The starting design is an antibody Fv directed at a Bacteroidota RelE/ParE family toxin from a type II toxin-antitoxin system. All structures here are modeled rather than measured, so every effect on binding is a prediction.

Target: MEIIYKKRFLKDLKSIPAKAQLAIKSVLDSLRNSDSLETANVDYLKMEGQRPGGNYYRIRIGQYRMGIEYVHPDLVVIMVAVRGGFYNAFPPK

Starting design: VH: EVQLVQSGAEVKKPGESLKISCKGSGYTFTDYYIGWVRQMPGKGLEWMGMILPGSSYIYYSEKFKVQVTISADKSISTAYLQWSSLKASDTAMYYCARITIGGSDTYDYWGQGTLVTVSS VL: DIVMTQTPLSLSVTPGQPASISCRSSQSLVTEDGESTLHWYLQKPGQSPQLLIYEVSKRASGVPDRFSGSGSGTDFTLKISRVEAEDVGVYYCMQDLERPFTFGQGTKVEIK

Modelled complex:
Amino acid sequence: MEIIYKKRFLKDLKSIPAKAQLAIKSVLDSLRNSDSLETANVDYLKMEGQRPGGNYYRIRIGQYRMGIEYVHPDLVVIMVAVRGGFYNAFPPK
Amino acid sequence: EVQLVQSGAEVKKPGESLKISCKGSGYTFTDYYIGWVRQMPGKGLEWMGMILPGSSYIYYSEKFKVQVTISADKSISTAYLQWSSLKASDTAMYYCARITIGGSDTYDYWGQGTLVTVSS
Amino acid sequence: DIVMTQTPLSLSVTPGQPASISCRSSQSLVTEDGESTLHWYLQKPGQSPQLLIYEVSKRASGVPDRFSGSGSGTDFTLKISRVEAEDVGVYYCMQDLERPFTFGQGTKVEIK
């Protein structure tokens, strides 16, 4: 899959410890090398509480959550944060 | 309303295969993880693993990774737990449960349990 | 794997008296931003487990306010301010910080 990165995600990465950045990179590699989110073998889940027809998902990476928008074959990485901060900010309104 | 309905109790002999089921209703089956939890007679709860139906993602606890197979059939909203060769030590109650999404991965809806008895 | 250790393993309580259950984890369950990943389940006799307390101190829907949770780091406590007959069962703590998810060994609460 081709992955599009939002500016927010790139900014979020700068504040994340190097070990966690490696784990996030590994997940991004799995997504790139797969035909779909469903076949990427990543710990994803569709977000609750979004509008009907919403396409927001989160990927669990240790204590971090990576927020994505996914409409096959397009995947957009929106943000990454630790668990509590993530659910306060995602999905976007 | 969300419901998880498990298949009935099983009495088996060592070496036999078994596949027990957990049917979800009242929600979008492919949107939620289903986990499996073992409870041996007189013992506590043990998390075995989980599946997101319709995805390739299946997580096994290392203890159970070679002992069981977790699967799902999204067309009938059903998750499965399967043994290729039962042992007497597999005698237990088995629960399926749905993971609540929010900030925490907690189990908010549980099946009624399937008692599996393996004896010669 | 994160090991969860409960004490006591069994508790006999006179109706109307308080009860306290301790849960200790082999490593901190607090995320970097202060979120807590410790939950409590109750399994009443002959029933499936049910979520009681999530994220240390938050009561699940329909749980009476006589149940409260507290703690941080590696030490957590479930309290029942006034034990009632319907509170009989086995209480489990569980962590979801890391996979595999792990439960404590359980604390059996009985009425004497």
């Amino acid at each position: 899959m081709e992955i599009i990165y939002k500016k927010r995600f790139l900014k979020d990465l700068k504040s994340i410890p190097a070990k966690a950045q490696l784990a996030i990179k590994s997940v991004l590699d799995s997504l790139r090398n797969s035909d779909s989110l469903e076949t990427a073998n990543v710990d994803y889940l569709k977000m609750e509480g979004q509008r009907p027809g919403g396409n927001y998902y989160r990927i669990r990476i240790g204590q971090y959550r990576m927020g994505i928008e996914y409409v096959h074959p397009d995947l957009v990485v929106i943000m990454v944060a630790v668990r509590g901060g993530f659910y306060n900010a995602f999905p976007p309104k | 309303e969300v419901q998880l309905v498990q298949s009935g109790a099983e009495v088996k002999k060592p070496g036999e295969s078994l596949k027990i089921s957990c049917k979800g209703s009242g929600y979008t089956f492919t949107d939620y993880y289903i986990g499996w939890v073992r409870q041996m007679p007189g013992k506590g709860l043990e998390w075995m693993g989980m599946i997101l139906p319709g995805s390739s993602y299946i997580y096994y606890s290392e203890k159970f990774k070679v002992q069981v197979t977790i699967s799902a059939d999204k067309s009938i909203s059903t998750a499965y737990l399967q043994w290729s060769s039962l042992k007497a030590s597999d005698t237990a109650m088995y629960y399926c449960a749905r993971i609540t999404i929010g900030g925490s991965d907690t189990y908010d809806y549980w099946g009624q349990g399937t008692l599996v008895t393996v004896s010669s | 794997d994160i090991v969860m250790t409960q004490t006591p393993l069994s508790l006999s309580v006179t109706p109307g008296q308080p009860a306290s259950i301790s849960c200790r984890s082999s490593q901190s369950l607090v995320t970097e931003d202060g979120e807590s990943t410790l939950h409590w389940y109750l399994q009443k006799p002959g029933q499936s487990p049910q979520l009681l307390i999530y994220e240390v101190s938050k009561r699940a829907s329909g749980v009476p306010d006589r149940f409260s949770g507290s703690g941080s780091g590696t030490d957590f406590t479930l309290k029942i301010s006034r034990v009632e007959a319907e509170d009989v069962g086995v209480y489990y703590c569980m962590q979801d910080l890391e996979r595999p998810f792990t439960f404590g060994q359980g604390t059996k609460v009985e009425i004497k």

Numbering runs sequentially along each chain rather than following an antibody scheme. Heavy-chain CDR-H1 and CDR-H2 lie along the target from E38 to E48, while CDR-H3 reaches target L45, E48, R58, R60 and R83. Light-chain CDR-L1 covers target Q63, Y64 and V82 to G85, and CDR-L3 forms salt bridges with target D43 and R83. Each mutant is built on and compared with the working design, the best so far.

## Mutant 1

Heavy-chain I101N is expected to enhance affinity and is carried forward. Isoleucine rests against target L45 and E48. Asparagine preserves both contacts and adds a hydrogen bond to the target K46 backbone, which probably explains the gain.

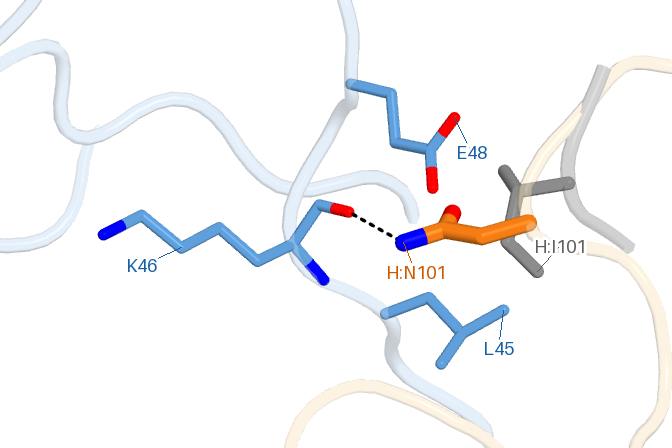
Heavy-chain I101N, with the old side chain in gray, the new one in orange and target L45, K46 and E48 in blue. Here and below, any dashes link polar atoms that lie close in one sampled model; the text follows the consensus of the predictions, so the two can differ.

## Mutant 2

Heavy-chain S104Q leaves predicted affinity about the same and is not kept. Serine hydrogen-bonds to target R83, which glutamine only grazes. Heavy-chain G102 also loses a backbone bond to target Y87, while heavy-chain D31 gains contact with target K46, perhaps compensating.

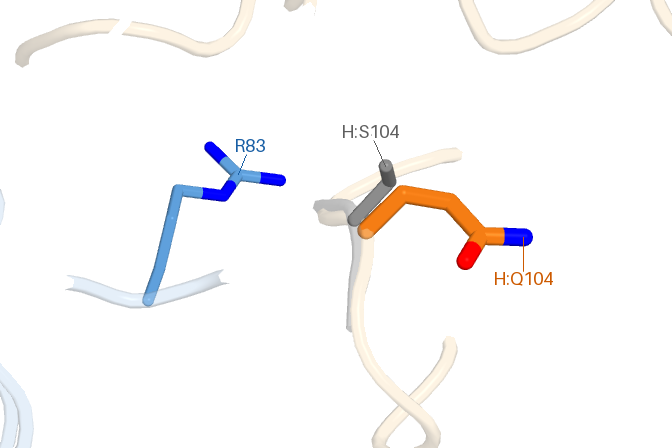
Heavy-chain S104Q beside target R83.

## Mutant 3

With heavy-chain L52N, the antibody is predicted to bind more tightly and becomes the working design. Leucine's contact with target Y44 gives way to a hydrogen bond with that residue's backbone. Heavy-chain Y33 shifts its own bond from that backbone to target R58, and heavy-chain S56 loses bonds to the target E38 and N41 backbones. A short amide again seems suited to this strand's accessible backbone.

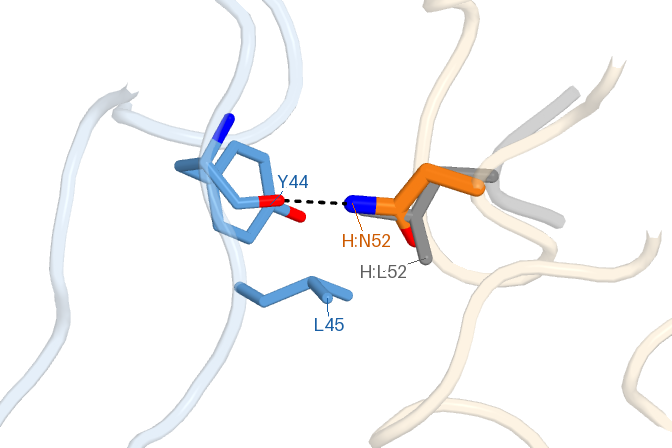
Heavy-chain L52N with target Y44 and L45.

## Mutant 4

Heavy-chain D105N is computed to be strongly unfavorable and is dropped. Aspartate's salt bridge with target R60 becomes a hydrogen bond from a neutral amide. Because the side chains are nearly the same size, the lost charge is the likely cause, apparently outweighing new CDR-H3 backbone bonds to target R83 and Y87.

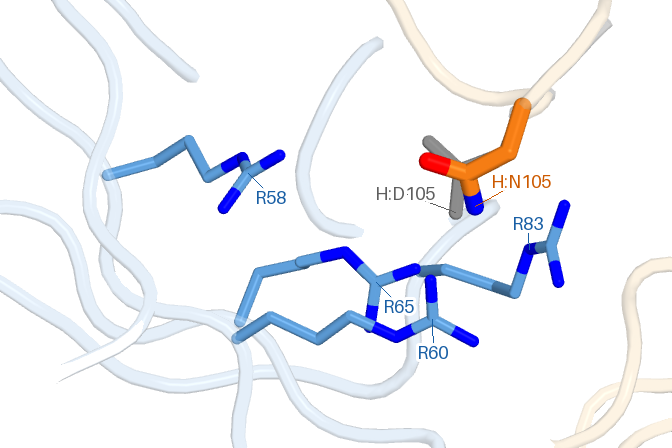
Heavy-chain D105N among target R58, R60, R65 and R83.

## Mutant 5

Heavy-chain D105E makes binding more likely, by the model, and is retained. In the working design aspartate pairs only with target R60, whereas glutamate bridges both R58 and R60. The extra methylene presumably brings the charge within reach of both arginines.

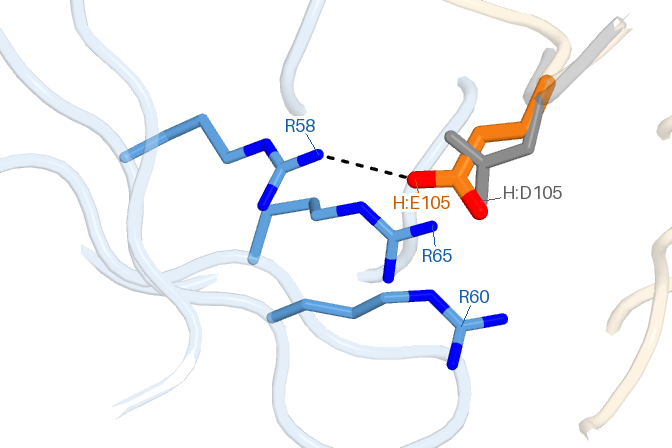
Heavy-chain D105E with target R58, R60 and R65.

## Mutant 6

Tighter binding is predicted for heavy-chain G103R, which joins the working design. Glycine only skims target R83 and Y87. Arginine lies against Y87, hydrogen-bonds to target N88 and bonds through its backbone to R83, while heavy-chain G102 regains its bond to Y87. A long side chain with a polar tip appears to engage a helical surface that glycine leaves largely unused.

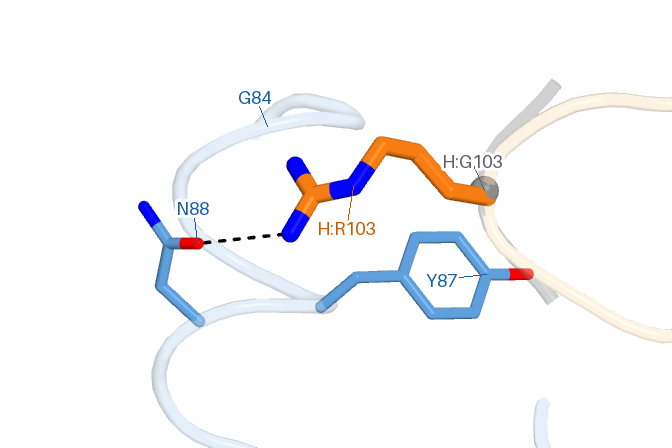
Heavy-chain G103R near target G84, Y87 and N88.

## Mutant 7

Heavy-chain I58T + light-chain E32L is computed to be favorable, and both substitutions are kept. Neither residue at heavy-chain 58 makes lasting contact with the target. At light-chain 32, leucine trades glutamate's hydrogen bond to target Y64 for packing against Q63 and Y64, retaining the V82 contact and the backbone bond to Q63. Elsewhere, heavy-chain R103 gains a bond to the target G84 backbone, while heavy-chain S104 and light-chain L97 lose bonds to target R83 and R60, respectively. Leucine plausibly suits the tyrosine and valine patch, but neither substitution can be credited alone.

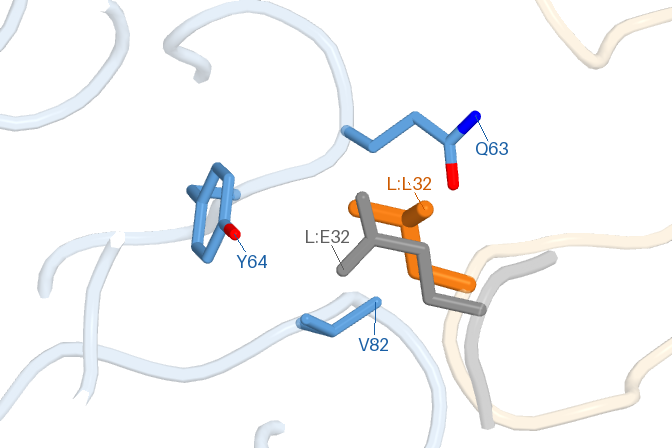
Light-chain E32L with target Q63, Y64 and V82.

## Mutant 8

Heavy-chain N101F is expected to reduce affinity sharply, so asparagine stays. Phenylalanine touches target M47 and E48 but gives up the L45 contact and the K46 backbone bond. Its ring cannot replace that bond and may be too bulky to sit where the amide does.

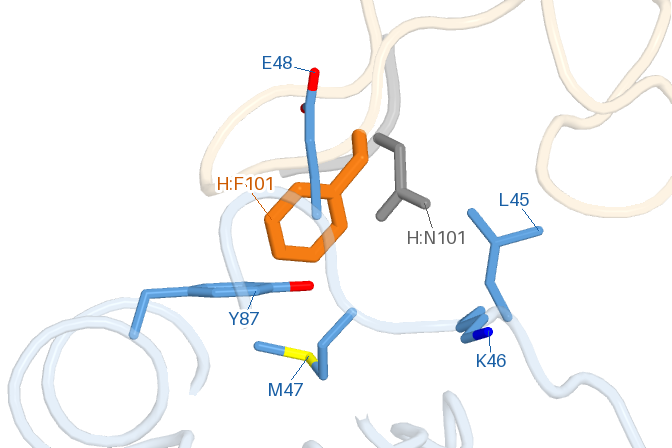
Heavy-chain N101F with target L45, K46, M47, E48 and Y87.

## Mutant 9

The heavy-chain S55R mutant is predicted to bind more weakly and is set aside. Arginine keeps serine's contacts with target E38 and Y44 and adds a hydrogen bond to Y44. However, heavy-chain Y57 loses contact with target N41, and light-chain D33 its packing against target G84. The larger residue may disturb the overall fit, though its own contacts do not explain the decline.

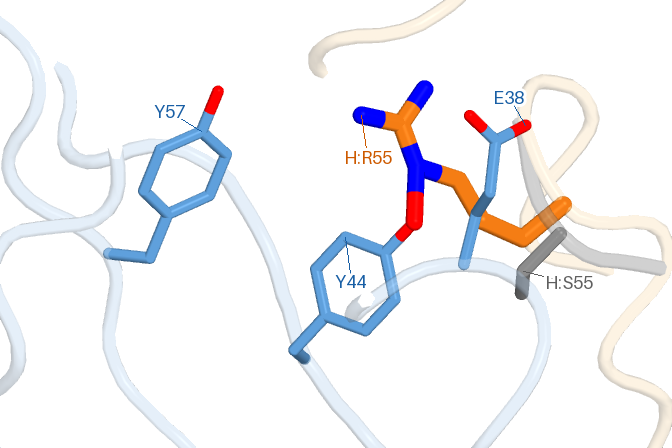
Heavy-chain S55R with target E38, Y44 and Y57.

## Mutant 10

By the model, heavy-chain N101Y leaves the antibody far less likely to bind, and it is discarded. Like phenylalanine, tyrosine meets target M47 and E48 while losing L45 and the K46 backbone bond. Heavy-chain Y32 also loses its hydrogen bond to target E48. The two aromatic mutants together suggest that this site prefers a compact side chain.

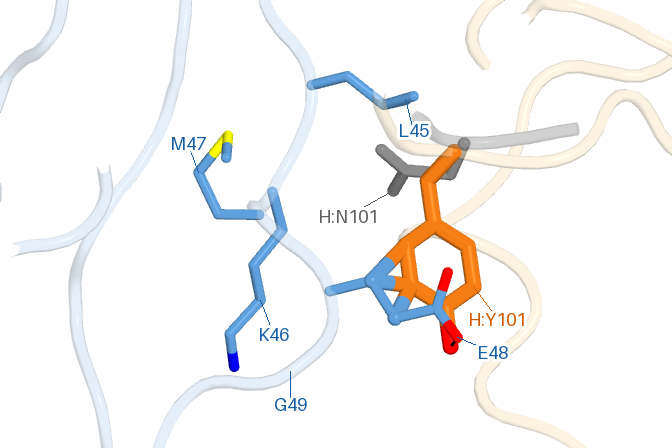
Heavy-chain N101Y beside target residues L45 to G49.

## Mutant 11

Heavy-chain G102Y is computed to be unfavorable, and glycine remains. Glycine's backbone hydrogen-bonds to target Y87, which the new tyrosine scarcely reaches. Glycine may allow a loop shape that presents its backbone to the target.

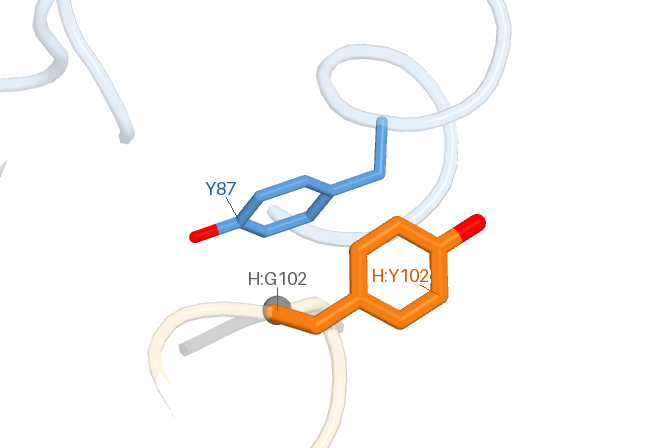
Heavy-chain G102Y beside target Y87.

## Mutant 12

Much weaker binding is predicted for heavy-chain E105A, which is not adopted. Alanine removes the salt bridges to target R58 and R60 and merely brushes R83, and heavy-chain Y33 loses its bond to R58. Together with the asparagine mutant at this position, this points to a need for negative charge.

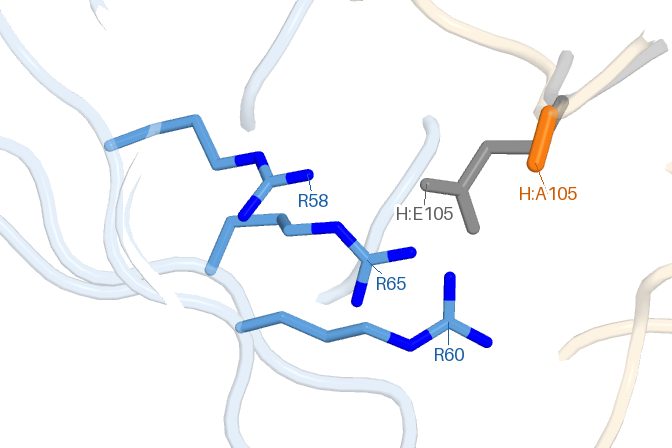
Heavy-chain E105A with target R58, R60 and R65.

## Mutant 13

Light-chain D33L+R99T is expected to reduce affinity greatly, and neither substitution is kept. Leucine touches target V82 and G85 but cannot reproduce aspartate's hydrogen bonds to the G84 and G85 backbone. Threonine makes no stable contact, removing arginine's salt bridge with target D43 along with its packing against, and possible repulsion from, target R60. Light-chain L32 also loses its hold on target Q63. Either substitution, or both, could be responsible.

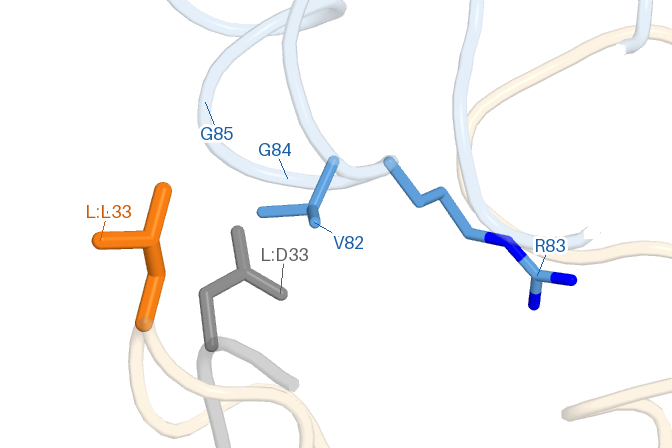
Light-chain D33L with target V82, R83, G84 and G85.

## Mutant 14

With heavy-chain Y32E, binding is far less likely by the model, and the working design stands. Tyrosine both leans on target E48 and hydrogen-bonds to it. Glutamate instead places a negative charge beside that carboxylate, probably turning attraction into repulsion.

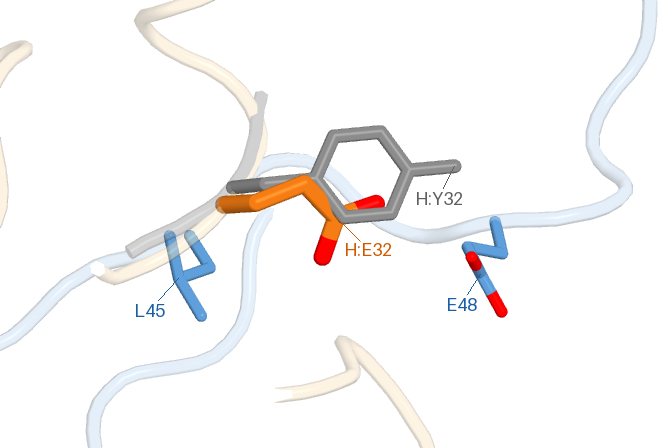
Heavy-chain Y32E near target L45 and E48.

## Mutant 15

Heavy-chain Y33V + light-chain E35Q is computed to be highly unfavorable and is dropped. Valine retains contact with target L45 but loses tyrosine's hydrogen bonds to D43 and R58 and its packing against R58. Heavy-chain R103 also loses its bonds to target G84 and N88. Light-chain 35 has only marginal contacts before and after, so the missing tyrosine is the likelier cause, although the pair does not isolate it.

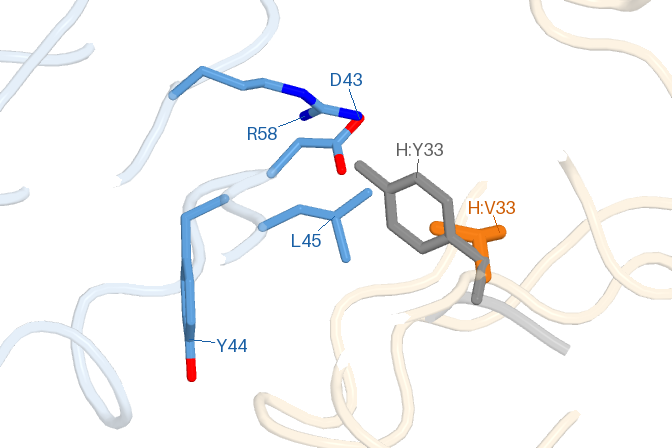
Heavy-chain Y33V with target D43, Y44, L45 and R58.

## Mutant 16

Heavy-chain G54M is expected to leave affinity essentially unchanged and is not carried forward. Glycine sits at the fringe of target E38 and Y44, while methionine rests against E38. A nonpolar contact with this charged residue seems to add little.

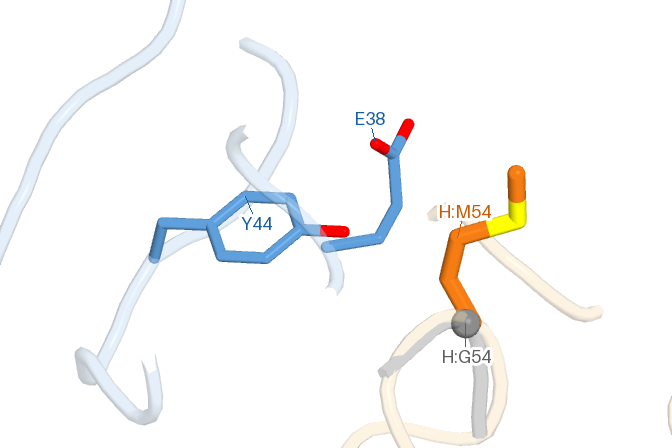
Heavy-chain G54M with target E38 and Y44.

## The final design

The best design is mutant 7, which carries heavy-chain L52N+I58T+I101N+G103R+D105E and light-chain E32L. It is predicted to bind far more tightly than the starting design, and its interface is modeled with confidence.

Final design: VH: EVQLVQSGAEVKKPGESLKISCKGSGYTFTDYYIGWVRQMPGKGLEWMGMINPGSSYTYYSEKFKVQVTISADKSISTAYLQWSSLKASDTAMYYCARITNGRSETYDYWGQGTLVTVSS VL: DIVMTQTPLSLSVTPGQPASISCRSSQSLVTLDGESTLHWYLQKPGQSPQLLIYEVSKRASGVPDRFSGSGSGTDFTLKISRVEAEDVGVYYCMQDLERPFTFGQGTKVEIK

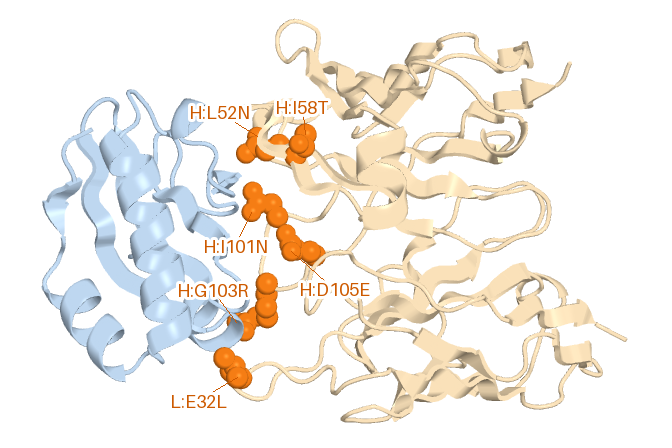
The whole final complex, with the target in pale blue, the binder in pale orange and side chains that differ from the start as orange spheres.

## What the target wants from a binder

The predictions favor an acid at heavy-chain 105, preferably glutamate, facing target R58 and R60. They also favor compact amides at heavy-chain 52 and 101 that bond to the target Y44 and K46 backbone. Near target Y87 and N88, they prefer glycine at heavy-chain 102 followed by a long, polar-tipped arginine at 103.

The modeled interface also rests on heavy-chain Y32 and Y33, whose tyrosine side chains combine packing with hydrogen bonds around target E48, D43 and R58. Light-chain L32 supplies nonpolar packing, light-chain D33 bonds to the target backbone, and light-chain R99 pairs with target D43. Support for these light-chain residues and heavy-chain Y33 comes only from paired substitutions, and the salt bridge from light-chain D96 to target R83 is untested.

The predictions most strongly disfavor a neutral residue at heavy-chain 105, an aromatic ring at heavy-chain 101 and an acid at heavy-chain 32 beside target E48. Arginine at heavy-chain 55 and tyrosine at heavy-chain 102 are also computed to be unfavorable.